The target is a fibronectin type III domain-containing protein from Mucilaginibacter, and the sequence shown may be one domain of it.

Target sequence: MLWLDSIAPNTPRNLVVTRIPTTTSVQLRWEAPLPAKDNEPVYGYVIYRFEGEEKIDIAKPENILHIQYNATPFFMDTTALPGKTYLYVVTAIDRLKNESDRTPTMAAPVQ

Starting design, a 78-residue minibinder: SGKERDYSNYGSSFGKILRKELLDDGLSFDDFVEDTFEDEEEYEDIGYMSNEDFYDAIEAKAEEYIAKERAKRKAKNQ

Here is the predicted structure of the unmutated complex.
């Protein structure tokens, strides 16, 4: 039984967050998770953003910045403002939206 | 009634993502459930689905709901 045997994807690896020098955008890049036991492919990624000392709470839908429905391990946050400290975490999802554990929290470099 | 699935308590990540998809269009999850699942007749087929088929059906209904609400907004703006 596929659903009962489906395991959430493993966590995305090596999240790197950088500011783009000519804009205020923040580039997020990571590596696809190692294959899960059920071999279910990564369907997409969920990108979360927090400001300053905000509590990292990925249970709330309003804390999702973007849901990416493809396996491209890259996202550009064009809504980031200069002078703000942003914190990012990323999760992977499969087709049934089973969600991986989150990455370690990564801060955008101060611009 | 007694055999109905709790749409507000899907697997935590599925429900969260569905709520976010609705929020991106300014739509509430409660309105989606009310507007989509008013009739008990629609529950009959859902109640016998596997979990995978159930999630697929809910996602399809959400996509349809979002499309209908977008069309209503477009018609009002003309």
């Amino acid at each position: 039984m596929l659903w009962l045997d489906s395991i959430a994807p493993n966590t995305p690896r090596n999240l790197v967050v950088t500011r783009i020098p000519t804009t205020t955008s923040v580039q997020l890049r990571w590596e696809a998770p190692l294959p899960a036991k059920d071999n279910e492919p990564v369907y997409g990624y969920v990108i979360y953003r927090f400001e300053g000392e905000e509590k990292i709470d990925i249970a709330k839908p309003e804390n999702i910045l973007h849901i990416q429905y493809n396996a491209t391990p890259f996202f550009m946050d064009t809504t980031a403002l200069p002078g703000k400290t942003y914190l990012y975490v990323v999760t992977a999802i499969d087709r049934l939206k089973n969600e991986s554990d989150r990455t370690p929290t990564m801060a955008a470099p101060v611009q | 009634s007694g055999k109905e699935r709790d749409y507000s308590n899907y697997g935590s990540s599925f429900g969260k993502i569905l709520r976010k998809e609705l929020l991106d269009d300014g739509l509430s999850f409660d309105d989606f459930v009310e507007d989509t699942f008013e009739d008990e007749e629609e529950y009959e087929d859902i109640g016998y689905m596997s979990n995978e088929d159930f999630y697929d059906a809910i996602e399809a209904k959400a996509e349809e709901y979002i499309a209908k609400e977008r069309a209503k907004r477009k018609a009002k703006n003309q």

Nothing here has been measured in a laboratory: the structures are computed, and each mutation's effect is called from a structure prediction model's own score for the interface.

What happens when three contact residues of the binder change together, as I17D/E52H/E59K? I17 sits on helix 2 against the target's I67, I93 and K97, while E52 and E59, both on helix 5, form salt bridges with the target's R95 and K97.

This design is far inferior by the score, and the starting design stays as the incumbent. The model no longer settles on a reliable docked arrangement, so no new contacts can be read. A likely reason is charge: D17 puts a negative group among isoleucines, and the two helix 5 mutations remove acids that faced basic residues. The three changes came together, so their shares can't be separated.

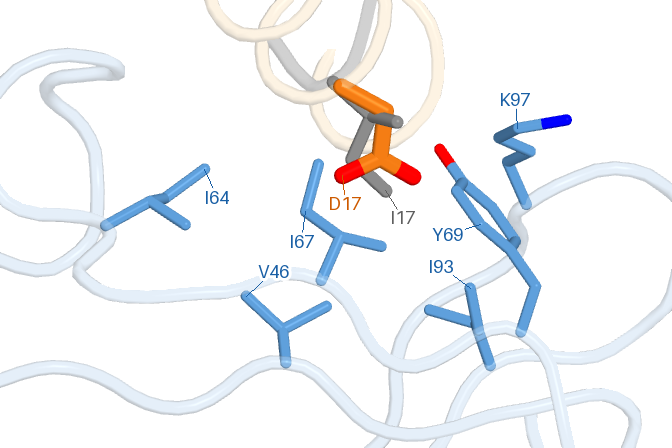
I17D laid onto the earlier design's pose, with the old side chain in gray, the new one in orange and the target's V46, I64, I67, Y69, I93 and K97 in blue. The close-ups each come from a single predicted structure, whose polar contacts are dashed; the discussion ignores those that don't recur across predictions.

What if position 17 stays greasy but changes shape, in the design I17L/N51Q? N51, on helix 5, rests on the target's W3.

The predicted effect is positive, and this design becomes the incumbent. L17 now packs on the target's V46, I67 and K97, giving up I93 and gaining V46. Q51 keeps no steady contact with W3, and D56 on helix 5 loses its salt bridge with the target's R95. Leucine presumably suits this nonpolar patch well enough to outweigh those losses, but the two mutations were not tested apart.

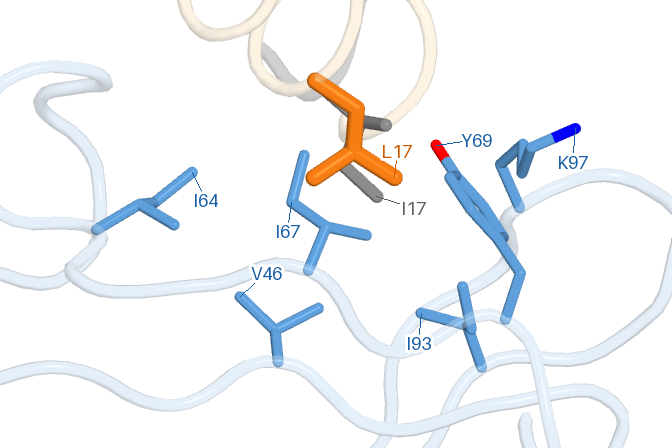
I17L, with the target's V46, I64, I67, Y69, I93 and K97.

Do residues away from the interface matter? The design R5K/Y10V changes two positions on helix 1, neither of which holds the target steadily.

It is predicted to weaken binding, so the incumbent stands. K5 and V10 make no steady contact either, and the only gain is E52 packing on the target's R95. The contacts don't explain the drop. An effect on the binder's own fold is possible, since Y10V swaps a large aromatic side chain for a small one, but that remains a guess.

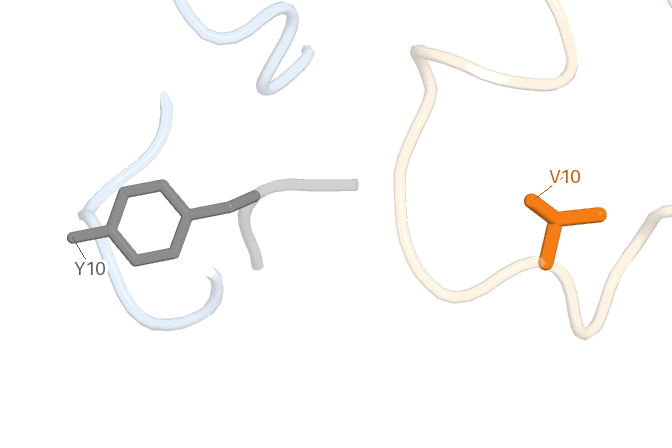
Y10V, with the old binder laid onto the new pose and no target residue close enough to be drawn.

How does the middle of helix 2 take to losing its polar groups, in the design K20L/E21F? K20 hydrogen-bonds to the backbone of the target's I64 and packs on I64 and I67, while E21 hydrogen-bonds to the target's Y69.

By the score this is far inferior, and the incumbent is kept. No trustworthy docked arrangement emerges, so the new side chains can't be assigned contacts. Neither leucine nor phenylalanine has a side chain able to make the hydrogen bonds that were there, which probably contributes. Which mutation costs more is unknown.

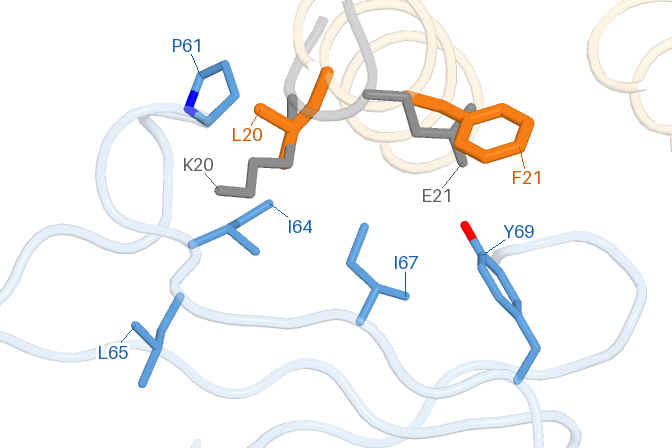
K20L and E21F, with the target's P61, I64, L65, I67 and Y69.

Can an aromatic residue on helix 5 serve in place of an acid? The design Y10L/L23Y/E52Y puts tyrosine at position 52, where E52 packs on the target's L96. It also changes Y10, which has no steady contact, and L23, which packs on the target's E62 from helix 2.

The predicted effect is negative, and the incumbent remains. Y52 packs on both R95 and L96, so contact there actually broadens. Y23, however, no longer holds E62, and S13 on helix 2 stops packing on the target's E99. One plausible factor is that tyrosine lacks the negative charge that suits R95. Position 10 may matter too, as this is the second weaker design to change it.

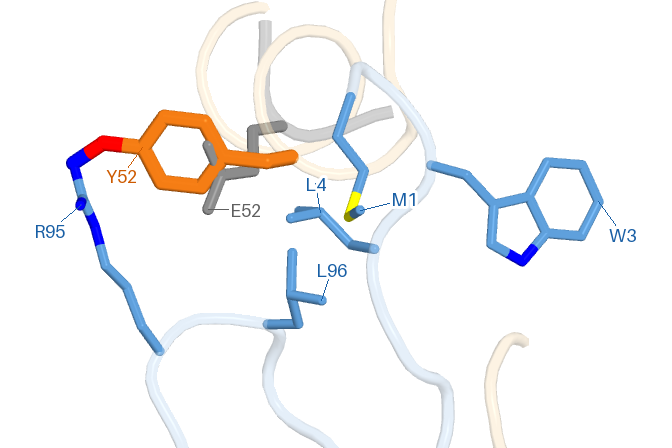
E52Y, with the target's M1, W3, L4, R95 and L96.

Is the hydrogen bond from E21 to the target's Y69 worth keeping? The design E21L/S50D/R73K replaces it with leucine, and also changes a loop residue and a helix 5 residue that have no steady contact with the target.

Binding is predicted to weaken, and the incumbent is unchanged. L21 makes no steady contact, D50 and K73 add none, and the whole pose shifts, with S13 losing both its hydrogen bond to the target's E99 and its packing there. Leucine can't replace the lost side-chain hydrogen bond, which fits the result, though the other two mutations may share the blame.

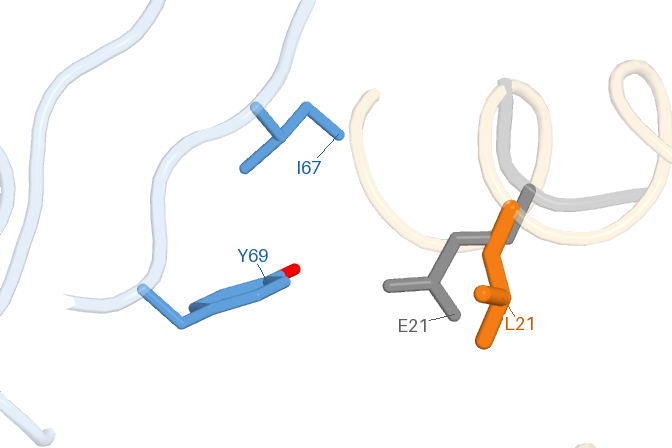
E21L, with the target's I67 and Y69.

What if position 21 stays polar but loses its charge? The design D6L/E21N does this, and also turns D6, a helix 1 residue without steady target contact, into leucine.

It is superior by the score and becomes the new incumbent. N21 keeps the hydrogen bond to the target's Y69, and L6 touches nothing steadily. S13 loses its hydrogen bond to E99 and its packing there, so the contacts alone don't account for the gain. What they do show is that a neutral polar side chain can hold Y69 as the acid did. The benefit could come from either mutation.

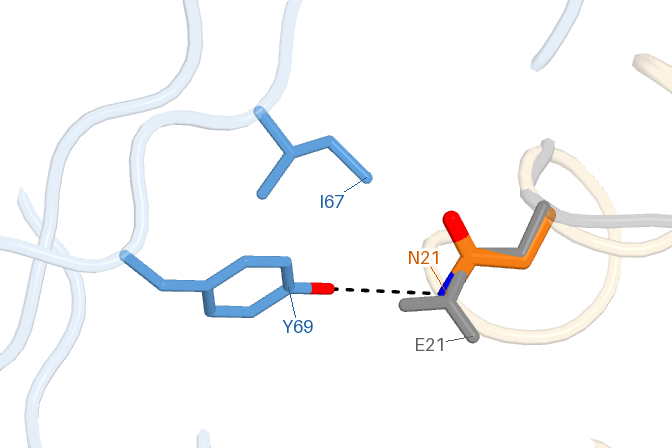
E21N, with the target's I67 and Y69.

The target's K97 is met by both F14 on helix 2, which packs on it, and E59 on helix 5, which forms a salt bridge with it. What if the two characters are exchanged, in the design F14E/E59Y?

The predicted effect is strongly negative, and the incumbent holds. Both new residues still pack on K97, yet no salt bridge is recorded from either, and N21 loses its hydrogen bond to Y69. The aromatic and acidic roles apparently don't trade places freely here. The loss of the salt bridge from position 59 is the clearest change, but it need not be the whole reason.

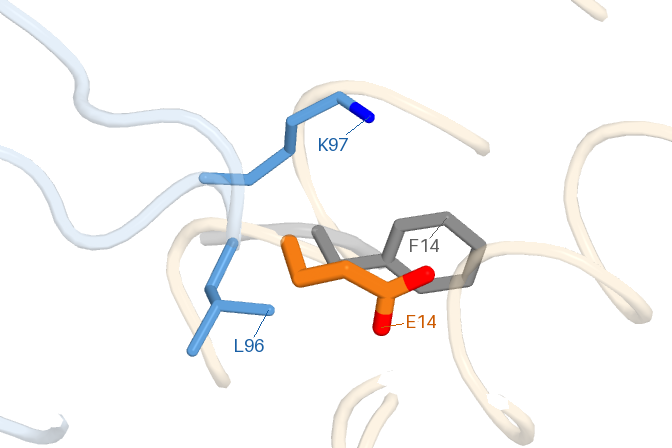
F14E, with the target's L96 and K97.

How much can a single methyl group do? The design G2V/N9H/S13T adds one at position 13, where S13 only grazes the target's K97 and E99, and changes two helix 1 residues that have no steady contact.

This design is predicted to strengthen binding, and it takes over as the incumbent. T13 packs on K97 and E99 and hydrogen-bonds to E99, while L17 gives up some packing on I93. V2 and H9 still make no steady contact. Threonine keeps serine's hydroxyl and adds a little bulk, which fits the firmer contact, though the helix 1 mutations may also contribute.

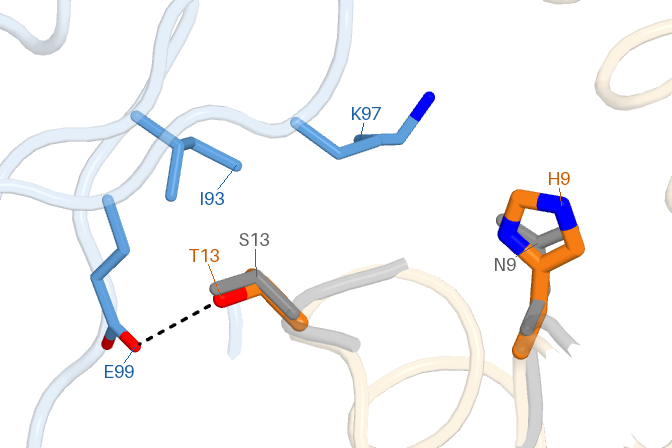
S13T and N9H, with the target's I93, K97 and E99.

Does an acid on helix 5 need its full length? The design E52D/E59T shortens E52, which has a salt bridge with the target's R95 and packs on L96, and replaces E59, the salt-bridge partner of K97.

It is inferior by the score, and the incumbent carries on. D52 only brushes L96 and no longer pairs with R95, T59 has no steady contact, and L17 loses its packing on V46. Aspartate carries the same charge as glutamate, so its shorter reach is the likely problem at position 52. At 59 the charge itself is gone.

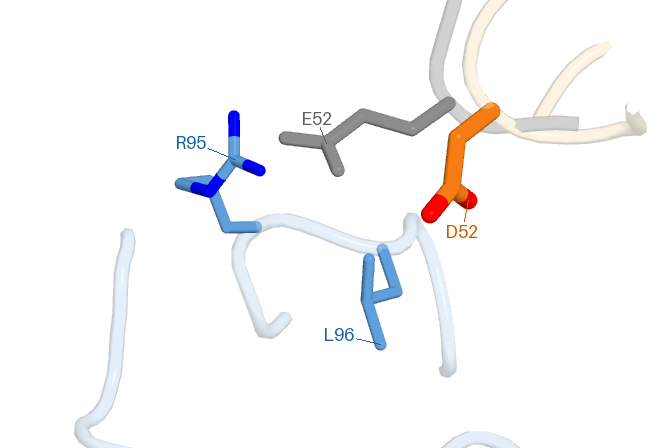
E52D, with the target's R95 and L96.

Would a larger aromatic fill the patch under helix 2 better? The design L17F/K20M places phenylalanine at 17 and an uncharged side chain at 20.

The score calls it far inferior, so the incumbent stays. F17 touches more of the target than L17 did, reaching V46, I64, I67, I93 and K97. M20 still packs on I64 and I67, but the hydrogen bond to I64's backbone is gone, and Y55 on helix 5 loses its packing on K97. More contact does not bring a better prediction here. The loss of K20's polar group is one probable cause, and phenylalanine's size may be another.

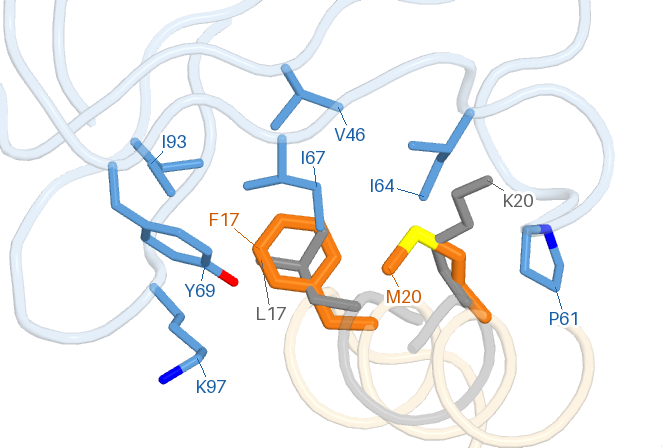
L17F and K20M, with the target's V46, P61, I64, I67, Y69, I93 and K97.

What does the amine of K16 contribute? On helix 2, K16 hydrogen-bonds to the target's Y48 and to the backbone of I58, forms a salt bridge with E99, and packs on A59, P61 and I64. The design K16M/Y55W keeps a long side chain at 16 but drops the charge, and enlarges the aromatic at 55.

Binding is predicted to weaken greatly, and the incumbent is retained. M16 still packs on A59, K60, P61 and I64, but both hydrogen bonds and the salt bridge vanish. W55 packs on L96 and K97 just as Y55 did, while L17 loses V46. Since the packing at 16 survives, the missing polar and charged contacts are the most likely cost.

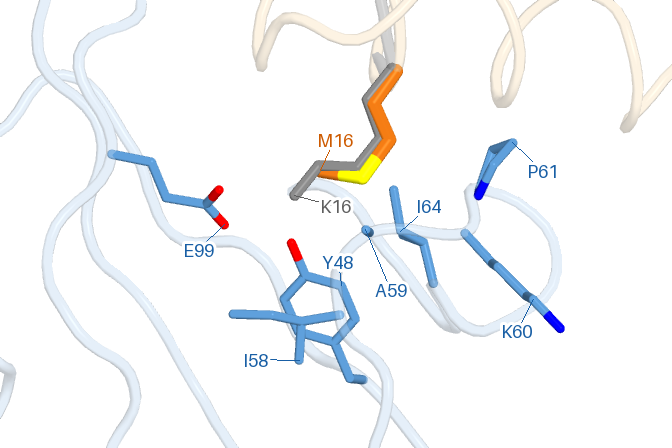
K16M, with the target's Y48, I58, A59, K60, P61, I64 and E99.

What if three contact positions shrink or change sign together? In the design L17A/N21S/E52R, alanine replaces the leucine on V46, I67 and K97, serine replaces an asparagine that now touches I67 and Y69 only lightly, and arginine replaces the acid facing R95.

The predicted effect is negative, and large; the incumbent is not displaced. A17 merely grazes I67 and Y69, S21 has no steady contact, and R52 sits near R95 with the same charge. K20 also loses its packing on I67, and Y55 its packing on K97. Lost nonpolar bulk at 17 and likely repulsion at 52 both fit, but they can't be weighed against each other.

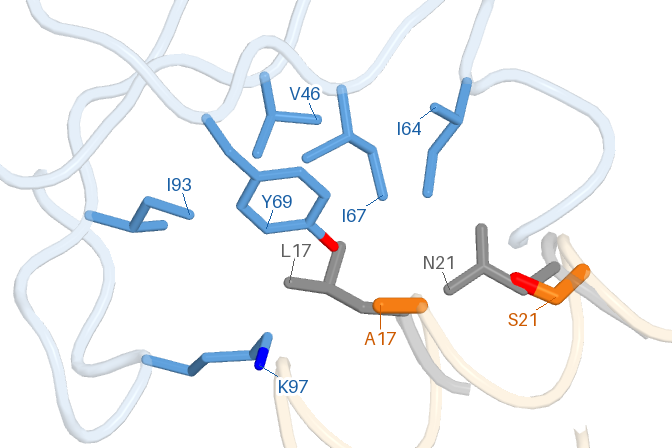
L17A and N21S, with the target's V46, I64, I67, Y69, I93 and K97.

Can the charge move one place along helix 2? The design K16L/L17R puts the greasy side chain at 16 and the basic one at 17.

It is far inferior by the score, leaving the incumbent in place. The model finds no dependable docking, so the fate of each contact is unknown. The swap would set a positive charge near the target's K97 and remove the one that paired with E99, a mismatch that probably matters.

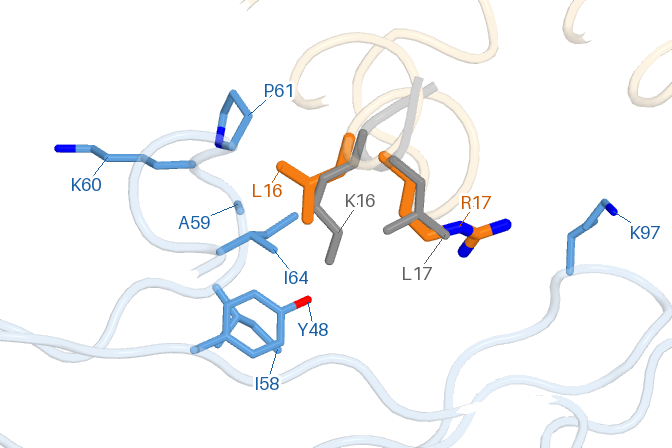
K16L and L17R, with the target's Y48, I58, A59, K60, P61, I64 and K97.

Might a broad aromatic do K16's job? The design K16W/E59Y tries tryptophan there, and tyrosine in place of the acid that pairs with K97.

A large predicted weakening follows, and the incumbent remains. Again there is no docked arrangement to rely on. Tryptophan offers surface but no positive charge for E99, and tyrosine no negative one for K97, so the loss of two salt bridges is a reasonable inference.

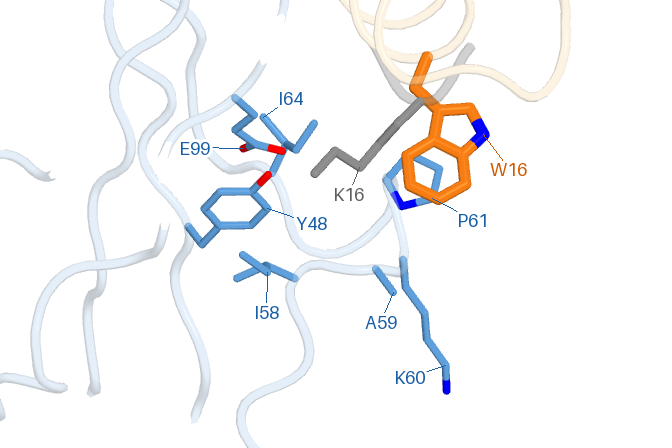
K16W, with the target's Y48, I58, A59, K60, P61, I64 and E99.

What if position 13 goes back to serine while two residues without steady target contact change as well? That is the design T13S/D35E/K61L, with D35 on helix 3 and K61 on helix 5.

This one is far inferior by the score, and the incumbent keeps its place. No reliable pose is found. T13's packing on K97 and E99 was the only steady contact directly at stake, along with its hydrogen bond to E99, and earlier designs docked with serine there. The size of the drop is therefore not explained by the contacts, and any of the three mutations could be involved.

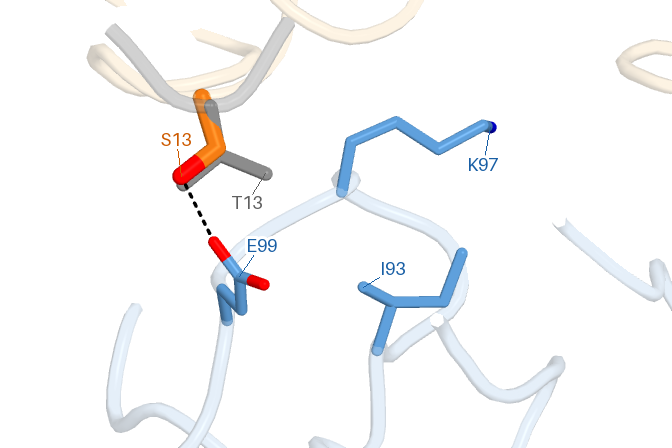
T13S, with the target's I93, K97 and E99.

Could histidine, smaller but still polar, stand in for K16? The design K16H/L23D tests it, along with an acid at 23, where L23 packs on the target's E62.

The predicted effect is strongly negative, and the incumbent is kept. H16 packs only on A59 and P61, without the hydrogen bonds to Y48 and I58 or the salt bridge to E99. D23 loses its hold on E62, and L17 its packing on V46. Histidine's shorter reach and weaker positive charge fit the loss at 16, while an acid facing E62 is a poor match of charge.

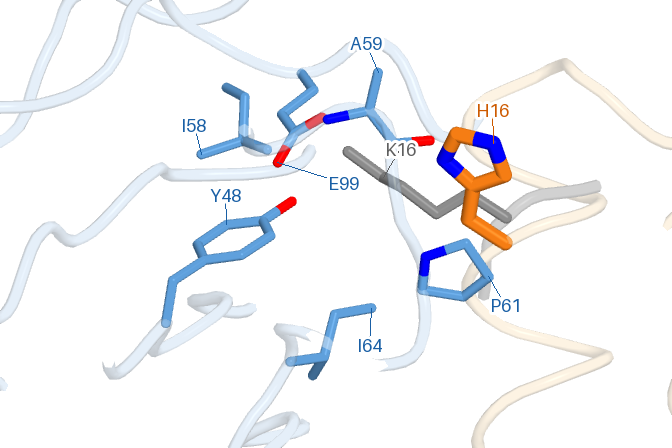
K16H, with the target's Y48, I58, A59, P61, I64 and E99.

Which design is best overall, then? It is the one that G2V/N9H/S13T produced, which also carries I17L/N51Q and D6L/E21N, and it is far superior to the starting design by the score.

Final design: SVKERLYSHYGSTFGKLLRKNLLDDGLSFDDFVEDTFEDEEEYEDIGYMSQEDFYDAIEAKAEEYIAKERAKRKAKNQ

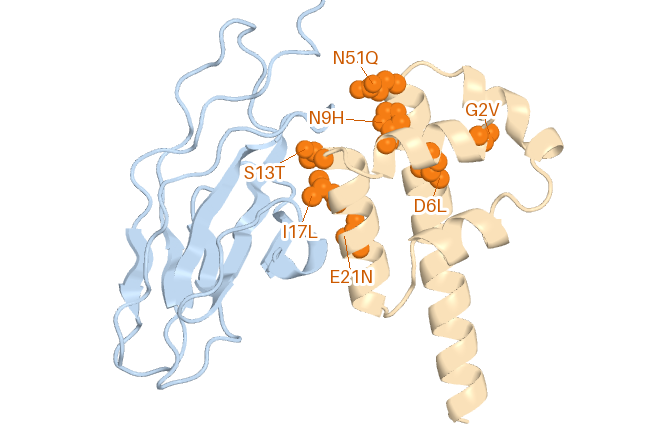
The whole final complex, with the target in pale blue, the binder in pale orange and the side chains that differ from the start as orange spheres.

What does this target want from a binder? The predictions favor a helix 2 that mixes grease with well-placed charge. Position 16 looks most demanding: lysine reaches Y48, I58 and E99 at once, and methionine, leucine, tryptophan and histidine all came in far weaker designs, though each had a partner mutation. Position 17 favors leucine, a mid-sized nonpolar side chain against V46, I67 and K97; aspartate, arginine, alanine and phenylalanine all appeared in much weaker designs. Position 20 favors lysine, which packs on I64 and I67 while hydrogen-bonding to I64's backbone; leucine and methionine can't do both.

Around this core, threonine at 13 suits K97 and E99, and F14 packs on K97. Position 21 tolerates a neutral polar residue, although asparagine's contact with Y69 is not steady in the final design. L23 rests on E62, and neither tyrosine nor aspartate kept that contact.

On helix 5, the predictions favor glutamate at 52 and 59, facing R95 and K97, with Y55 packing on L96 and K97 between them. Every replacement tried at either glutamate came in a weaker design, always in company. What to avoid is basic side chains facing R95 or K97, acids near E62, and trading a hydrogen bond or salt bridge for extra greasy contact. Positions far from the target deserve care too, since some designs changed there for reasons the contacts don't show.